The surface this binder covers is mostly one helix of an N-acetyltransferase from Staphylococcus auricularis, plus the loop leading into it. An exposed phenylalanine and leucine make a greasy patch, and beyond them lie charged side chains and a cluster of tyrosines. The binder, a 65-residue minibinder, lays two helices across this face. Nothing here has been assayed: every structure and every effect on binding is a model's prediction.

Target: MRRIKAEDNEWIMTIAQLHETQLYEQGFVSEVTSFSTGLRAEMIYRRLYYEDDLIEAVFDHDQLAGVVWGHYDDQNQTVLIEFLYVEPEYRHQHIGTQLKQNLEQWAKEQGASAITSTVKVHNTEMVRLNQHLGYDIDQYVMRKSLTTDSEPNDKE

Starting binder: SRREEARRRLEELLARFARIVRLFREYLANAPGRSREDIIYATEEFREYKRDFYEEYPELIRKLQ

The predicted pose of the binder on its target:
């Protein structure tokens, strides 16, 4: 397991690409571009250099198997999990658990009183993992469409 | 030295800024099939990146202008 540093430019770009690919696969963006990936890499660089974020990665030889990115919000004494990803061929090998446990230890070292993760309601695998690791559901983000033509006529 | 390290830091940040400028220009140049809305969105993201860069590194930008 290796901590990624601000000078690890090639690994930062790899992680940025993974992040943007996951946004695309989950339907948050319509494409992944060199520009969007470049901007993500700049955000990661700034977080590592100026804000002391933690990024740790697990490697199998030279292949990235998994990565976690955590951010300490000093004002709320809370660590936010910004990104957690395990390559499909490395899943079910406790790598996700190792990454989260390392992040939790780091969070304690920062003086955090809590660690939070935002999970989509239909991502039941991550919800189960979090609950197994002692996370509780804290709040819901609720949404209401404001377009009047979006509601179907219930007569049919 | 501190001056030598500061100069090296300035050069690194300039190179990072220049790379984002190049990527944006390439995005615009290689945009067959992109909607006007997509281009406007990307332009606003680039504008925000520039604003953040200038606001967070004013000493750097001043020395380069």
């Amino acid at each position: 397991m290796r901590r990624i540093k601000a000078e690890d430019n090639e690994w930062i770009m790899t992680i940025a690409q993974l992040h943007e690919t996951q946004l695309y696969e989950q339907g948050f963006v319509s494409e992944v571009t060199s520009f969007s990936t470049g901007l993500r890499a700049e955000m990661i660089y700034r977080r590592l250099y100026y804000e002391d974020d933690l990024i740790e990665a697990v490697f199998d030889h030279d292949q990235l198997a998994g990565v976690v990115w955590g951010h300490y919000d000093d004002q709320n004494q809370t660590v936010l999990i910004e990104f957690l990803y395990v390559e499909p061929e490395y899943r079910h090998q406790h790598i996700g658990t190792q990454l989260k446990q390392n992040l939790e230890q780091w969070a304690k070292e920062q003086g955090a009183s809590a660690i939070t993760s935002t999970v989509k309601v239909h991502n039941t695998e991550m919800v189960r993992l979090n609950q197994h690791l002692g996370y509780d559901i804290d709040q819901y983000v609720m949404r209401k469409s404001l377009t009047t033509d979006s509601e179907p006529n219930d007569k049919e | 030295s501190r001056r030598e390290e500061a100069r090296r830091r300035l050069e690194e940040l300039l190179a990072r800024f220049a790379r984002i400028v190049r990527l944006f220009r390439e995005y615009l140049a290689n945009a067959p099939g992109r909607s006007r809305e997509d281009i406007i969105y990307a332009t606003e993201e680039f504008r925000e990146y520039k604003r953040d860069f200038y606001e967070e590194y004013p000493e750097l930008i001043r020395k380069l202008q």

A script picks the swaps, always in the binder, and each mutant is built on and compared with the current lead, the best design so far. Target residues are labelled as such throughout.

## Mutant 1: L13I/R16Y/R34Y/Y49F

In helix 1, L13 grazes target Y45 and Y50, while R16 hydrogen-bonds to target N9 and forms a salt bridge with target E42. Loop residue R34 pairs with target E31, and Y49 in helix 2 rests on target L39 and E42.

For this variant, the predicted strength of binding shrinks sharply, and no reliable pose emerges. Removing positive charges that face glutamates is a plausible cause, though the swaps can't be separated.

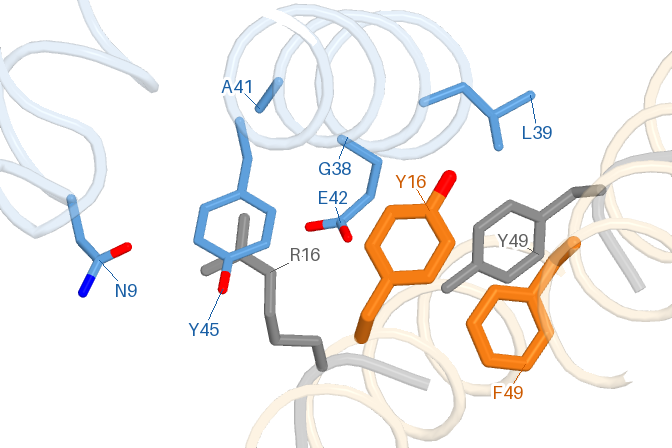
R16Y and Y49F overlaid on the starting pose near target N9, L39, E42 and Y45, with old side chains gray, new ones orange and target residues blue. Dashes in these pictures mark polar contacts in a single prediction; the description keeps to bonds found in a majority of the models.

## Mutant 2: I20M/F24L/Y49H

These swaps alter the hydrophobic middle of the interface. I20 sits against target G38, L39 and E42, F24 against target F35, and Y49 against target L39 and E42.

The binding call is a large predicted loss, with no trustworthy placement. Smaller side chains at 24 and 49 and a floppier one at 20 may cover the patch less snugly.

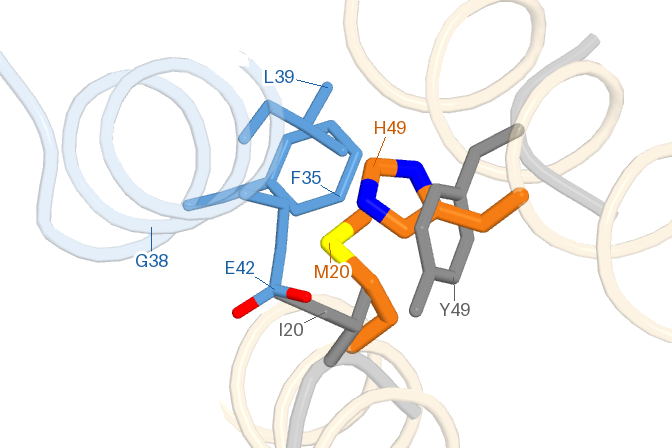
I20M and Y49H overlaid on the starting pose beside target F35, G38, L39 and E42.

## Mutant 3: F24V/A42G/E45N

F24 and helix 2's A42 both lean on target F35, while E45 just brushes target L39.

Computationally, this binder fares far worse than the current lead and cannot be placed with confidence. Valine and glycine strip carbon from around target F35, and glycine and asparagine may also weaken helix 2.

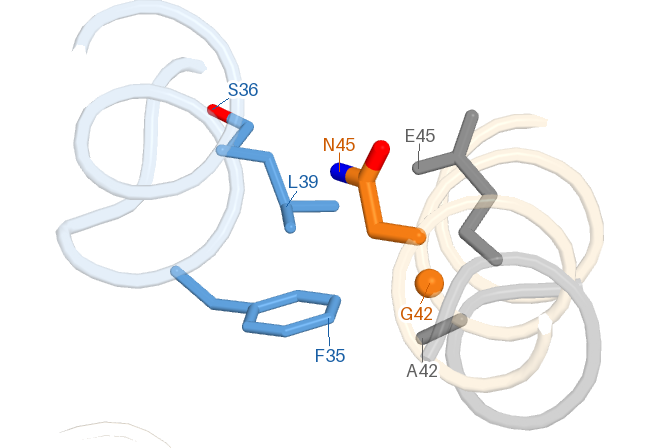
E45N and A42G overlaid on the starting pose near target F35, S36 and L39.

## Mutant 4: A42Y/D52L/P58A

All these positions lie in helix 2. A42 offers only a methyl group to target F35, and neither D52 nor P58 has a lasting contact.

For this variant, the predicted strength of binding grows, and it becomes the current lead. Y42 packs against target E20, V29, F35 and S36 and hydrogen-bonds to that glutamate. L52 meets target R46 through packing and a backbone hydrogen bond, while A58 stays out of contact. Elsewhere, binder D38 reaches target V29, Y41 bonds to target R40 and F46 meets target L39, though Y57 loses its bond to target Y50.

Tyrosine seems to fill room that alanine leaves empty, but leucine and alanine also suit helices, so the credit is shared.

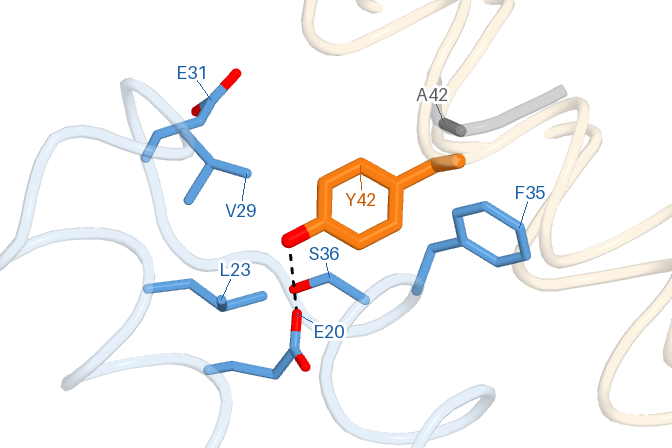
A42Y among target E20, V29, F35 and S36, with the old binder overlaid on the new pose.

## Mutant 5: R34F/D38E/Y49F/L52F

R34 pairs with target E31, and D38 lies on target V29 and hydrogen-bonds to target S30. Y49 spans target L39, E42, M43 and R46, and L52 touches the same arginine.

The binding call is a large predicted loss. E38 keeps the aspartate's bonds and F52 adds target Y50, but F34 can only pack on target E31 and T33, and F49 retains just target E42. Binder Y42 also leaves target F35. The missing salt bridge and thinner central packing may both matter.

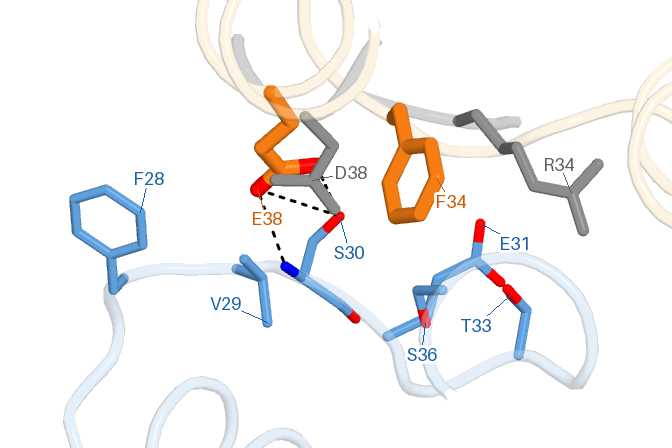
D38E and R34F beside target V29, S30, E31 and T33.

## Mutant 6: F24M/Y42F/E56K

F24 rests on target F35, and Y42 donates a hydrogen bond to target E20. E56 forms a salt bridge with target R46 and bonds to target Y50.

Computationally, this binder compares unfavorably with the current lead, and its pose shifts. M24 moves to target L39, F42 settles on target S36, L39 and R40, and K56 merely packs on target Y50. Binder R9 loses the target tyrosines. Deleting the hydroxyl and reversing the charge probably remove anchors that position helix 2.

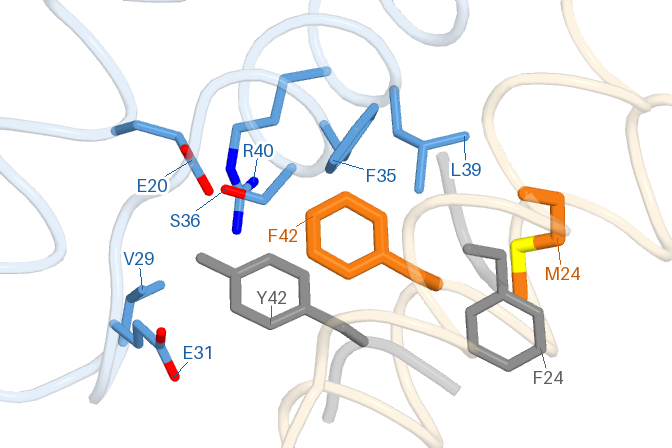
Y42F and F24M near target E20, F35, S36, L39 and R40.

## Mutant 7: R9W/F24M/Y42S

R9, in helix 1, hydrogen-bonds to target Y45 and Y50 and lies against target Y49. F24 and Y42 both contact target F35.

For this variant, the predicted strength of binding shrinks steeply, leaving no dependable pose. Serine keeps a hydroxyl but is probably too short to reach target E20, and neither it nor methionine gives target F35 an aromatic partner.

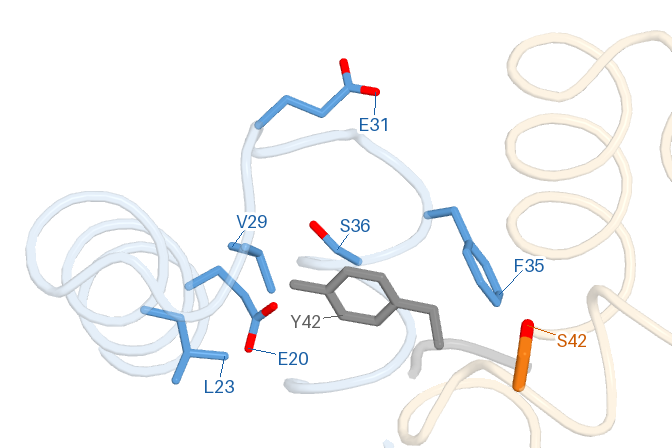
Y42S overlaid on the lead's pose among target E20, V29, F35 and S36.

## Mutant 8: R9F/R34I/E56F

Hydrophobic residues replace R9 at the target's tyrosine cluster, R34 opposite target E31, and E56 opposite target R46.

The binding call is a heavy predicted loss, and the model finds no convincing complex. The new side chains can form neither salt bridges nor hydrogen bonds, so they likely suit these polar edges poorly.

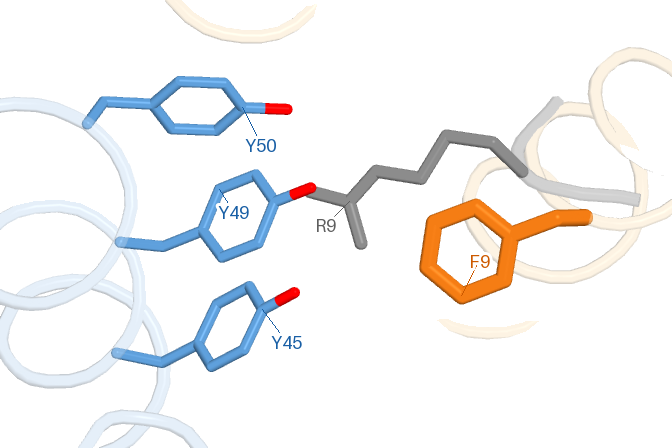
R9F overlaid on the lead's pose beside target Y45, Y49 and Y50.

## Mutant 9: L13E/R16Y/E48W

L13 only skims target R46, as E48 does target M43. R16 packs along target Y45 and pairs with target E42.

Computationally, this binder falls far behind the current lead, with no settled pose. As in mutant 1, R16Y removes a partner for target E42, and the added acid at 13 could make that neighborhood less welcoming still.

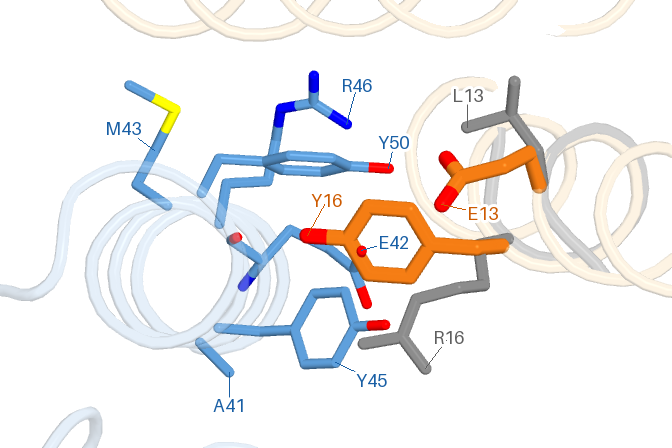
R16Y and L13E overlaid on the lead's pose near target E42, Y45, R46 and Y50.

## Mutant 10: R9Y/D38L/L52W/E56H

These swaps touch both ends of the interface. D38 bonds to target S30, while R9 engages the target tyrosines and L52 and E56 meet target R46.

For this variant, the predicted strength of binding shrinks greatly, and the binder docks differently. L38 lands on target S36, L39 and R40, Y9 hardly reaches target Y49 and Y50, and W52 and H56 have no stable contacts. Losing polar anchors at both ends may free the binder to move.

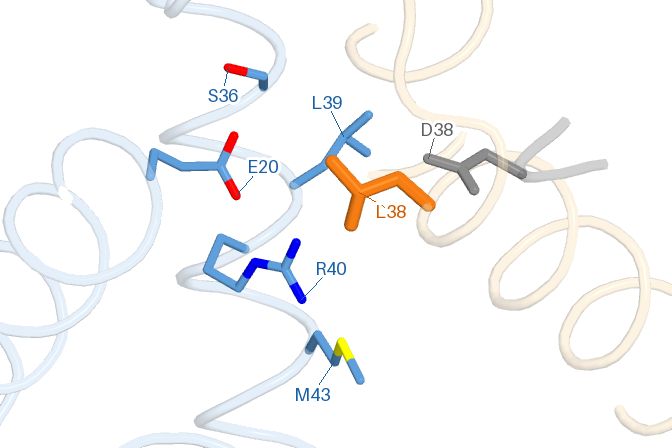
D38L near target S36, L39 and R40, with the old binder overlaid on the new pose.

## Mutant 11: R16M/D38A/Y49K

R16 pairs with target E42, D38 holds the target loop at S30, and Y49 covers the target helix from L39 to R46.

The binding call is a large predicted loss, without a credible pose. Methionine and alanine give up the polar links, and lysine would bring positive charge near target R46. Any of these could contribute.

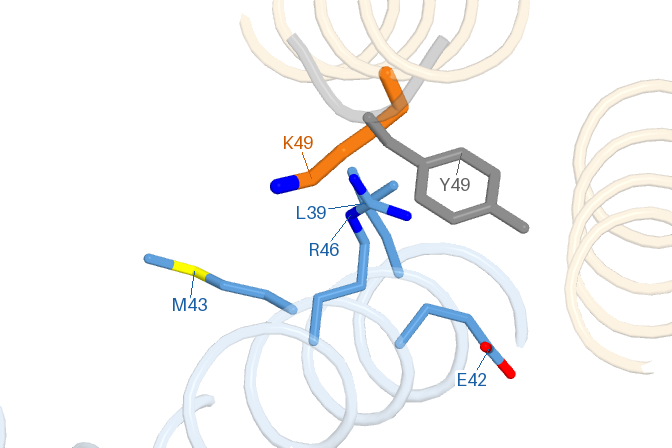
Y49K with target L39, E42, M43 and R46.

## Mutant 12: I20L/E45D/L52F

I20 sits over target G38, L39 and E42. In this lead, E45 forms a salt bridge with target R40, and L52 lies on target R46.

Computationally, this binder is comparable to the current lead, which stays in place. L20 keeps target L39 and E42, D45 preserves the bridge and adds target M43, and F52 packs on target R46 and Y50. Each swap retains its chemical class, which may explain the tolerance. Binder R9 loses its tyrosine contacts, so those look negotiable.

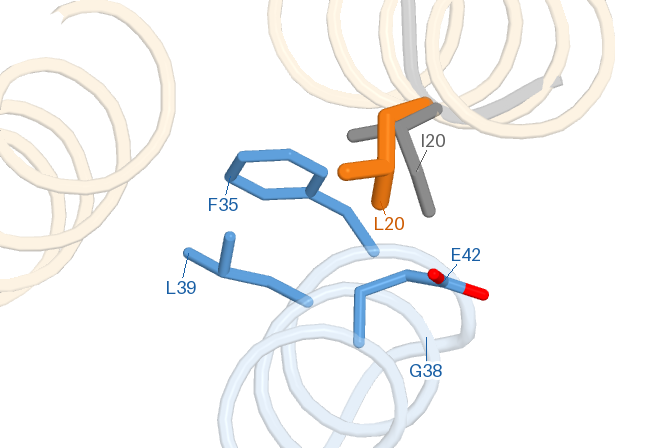
I20L beside target F35, G38, L39 and E42.

## Mutant 13: Y41W/F46A/E48D/Y49Q

Along helix 2, Y41 touches target V29 and bonds to target R40, and F46 covers target F35 and L39. E48 grazes target M43, which Y49 packs against.

For this variant, the predicted strength of binding shrinks drastically, and the pose is unresolved. Losing the rings at 46 and 49 probably hollows out the packing around target L39.

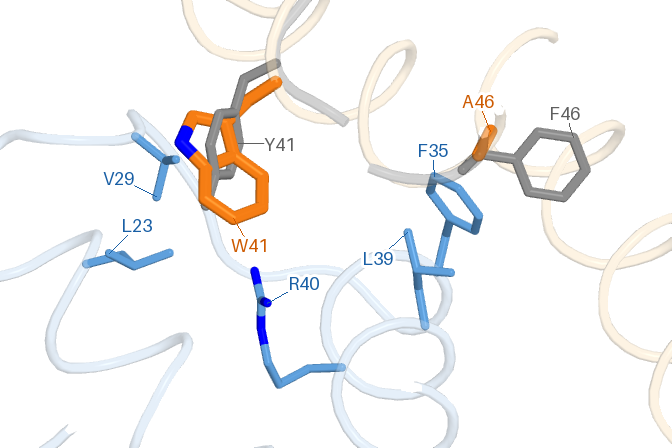
Y41W and F46A overlaid on the lead's pose near target V29, F35, L39 and R40.

## Mutant 14: F24Y/E45M/E56D/Y57R

F24 lies on target F35, E45 pairs with target R40, and E56 with target R46. Y57 now has no persistent contact.

The binding call is a predicted gain, making this the current lead. M45 trades the salt bridge for packing across target L39, R40 and M43. Y24 stays on target F35, D56 keeps its bridge, and R57 remains off the target. Binder Y41 picks up target F28 and Y49 bonds to target E42, while D38 moves away from the like charge of target E31 and bonds only to the backbone of target S30.

Methionine's flexible, greasy chain plausibly suits its neighbors, although its effect is not isolated.

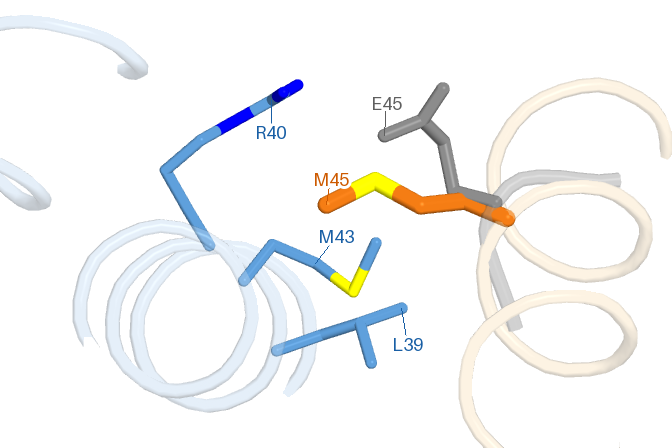
E45M against target L39, R40 and M43.

## Mutant 15: I20E/D38N/F46L

I20 and F46 share target L39, and D38 bonds to the backbone of target S30.

Computationally, this binder does far worse than the current lead and has no well-defined pose. Position 20 accepts leucine in mutant 12, but glutamate would put charge against the greasy patch and near target E42, a likely penalty.

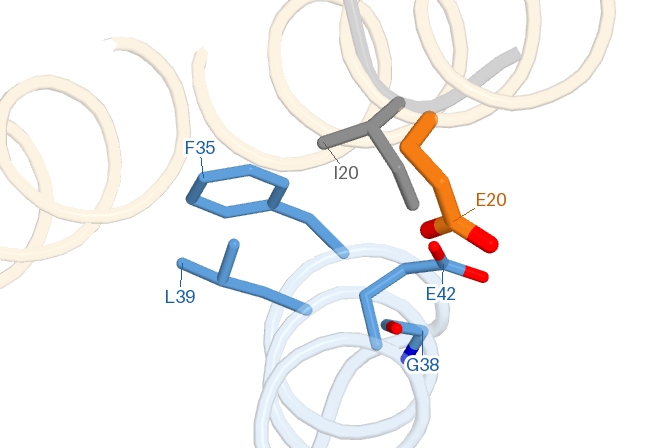
I20E overlaid on the lead's pose beside target F35, G38, L39 and E42.

## Mutant 16: Y27V/R34H/D38I/E48I

Y27, in helix 1, covers target T33 and F35. R34 and D38 grip the target loop at E31 and S30, and E48 brushes target M43.

For this variant, the predicted strength of binding shrinks. V27 keeps only target F35, H34 hydrogen-bonds to target E31, I38 just packs on that glutamate, and I48 makes no steady contact. Binder Y41 and Y42 lose their bonds to target R40 and E20, suggesting that a looser hold on the loop unsettles helix 2.

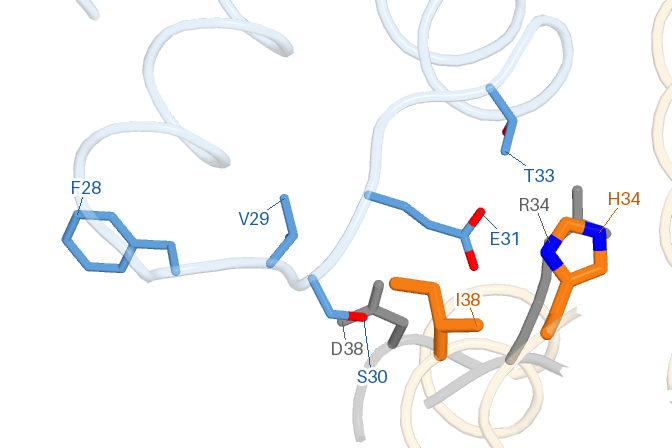
D38I and R34H beside target V29, S30, E31 and T33.

## Mutant 17: Y24F/R34H/E48R

Y24 rests on target F35, R34 pairs with target E31, and E48 sits at the fringe of target M43.

The binding call is no predicted change, so the current lead is kept. F24 packs as the tyrosine does, and H34 replaces the salt bridge with a hydrogen bond. R48 gains packing on target M43 but nears the like charge of target R47. R34H looks tolerable here, which points to the other swaps in mutant 16.

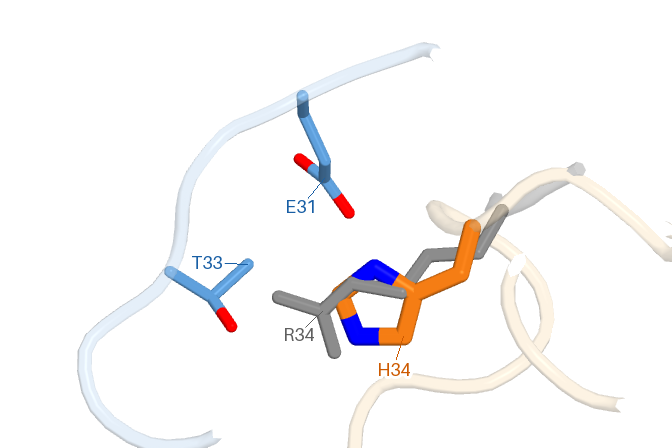
R34H next to target E31 and T33.

## Mutant 18: M45F/F46I/Y49Q

These helix 2 residues surround target L39. M45 also reaches target R40 and M43, F46 reaches target F35, and Y49 bonds to target E42.

Computationally, this binder is much weaker than the current lead. F45 keeps methionine's partners, but I46 scarcely reaches target L39, and Q49 only grazes target M43 and R46. Binder I20 also slips off target L39. The contacts implicate the lost rings at 46 and 49 more than the new one at 45.

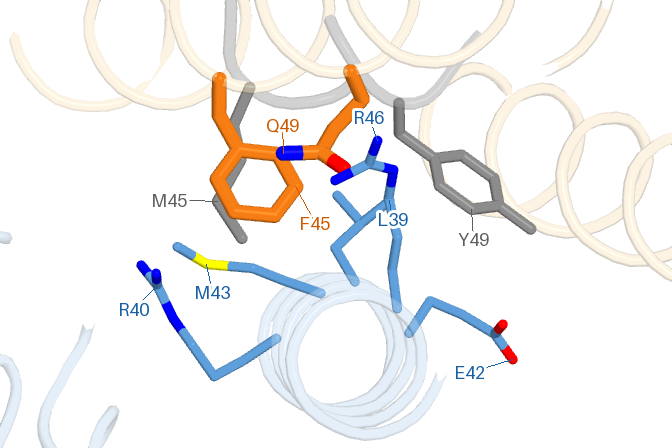
M45F and Y49Q near target L39, R40, E42, M43 and R46.

## The final design

Mutant 14 is the best overall, carrying A42Y/D52L/P58A and F24Y/E45M/E56D/Y57R. Its modelled interface is confident, and it is predicted to bind far better than the start.

Final binder: SRREEARRRLEELLARFARIVRLYREYLANAPGRSREDIIYYTEMFREYKRLFYEDRAELIRKLQ

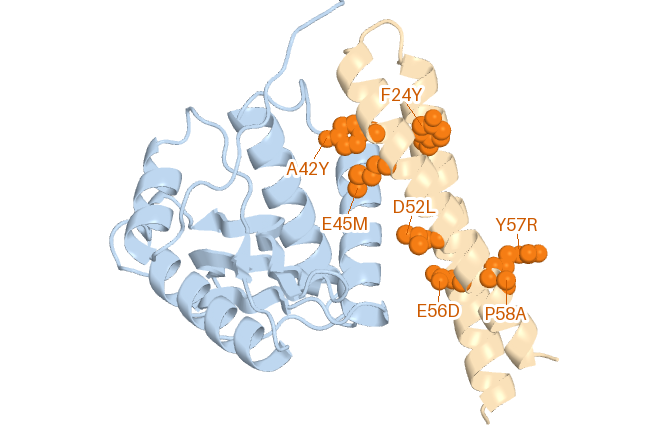
The final complex, with the target pale blue, the binder pale orange and side chains that differ from the start shown as orange spheres.

## What this target wants

The predictions favor a hydrophobic, largely aromatic core over target F35 and L39. On the binder, that means isoleucine or leucine at 20, phenylalanine or tyrosine at 24, and the rings of Y27, F46 and Y49. Tyrosine at 42 combines packing with a hydrogen bond to target E20, Y41 links the target loop to target R40, and methionine fits at 45.

Around that core, they favor polar partners: binder R16 and R19 for target E42, arginine or histidine at 34 for target E31, aspartate at 38 for the target loop, and an acid at 56 for target R46. Leucine or phenylalanine can serve at 52. R9 is worth keeping over an aromatic, although its contacts come and go.

The modelled losses argue against shrinking the core rings, putting charge at 20, or making the polar rim greasy. Every mutant that replaces binder R16, D38, F46 or Y49 is predicted to bind worse, but the swaps always come in groups, so each preference remains an inference.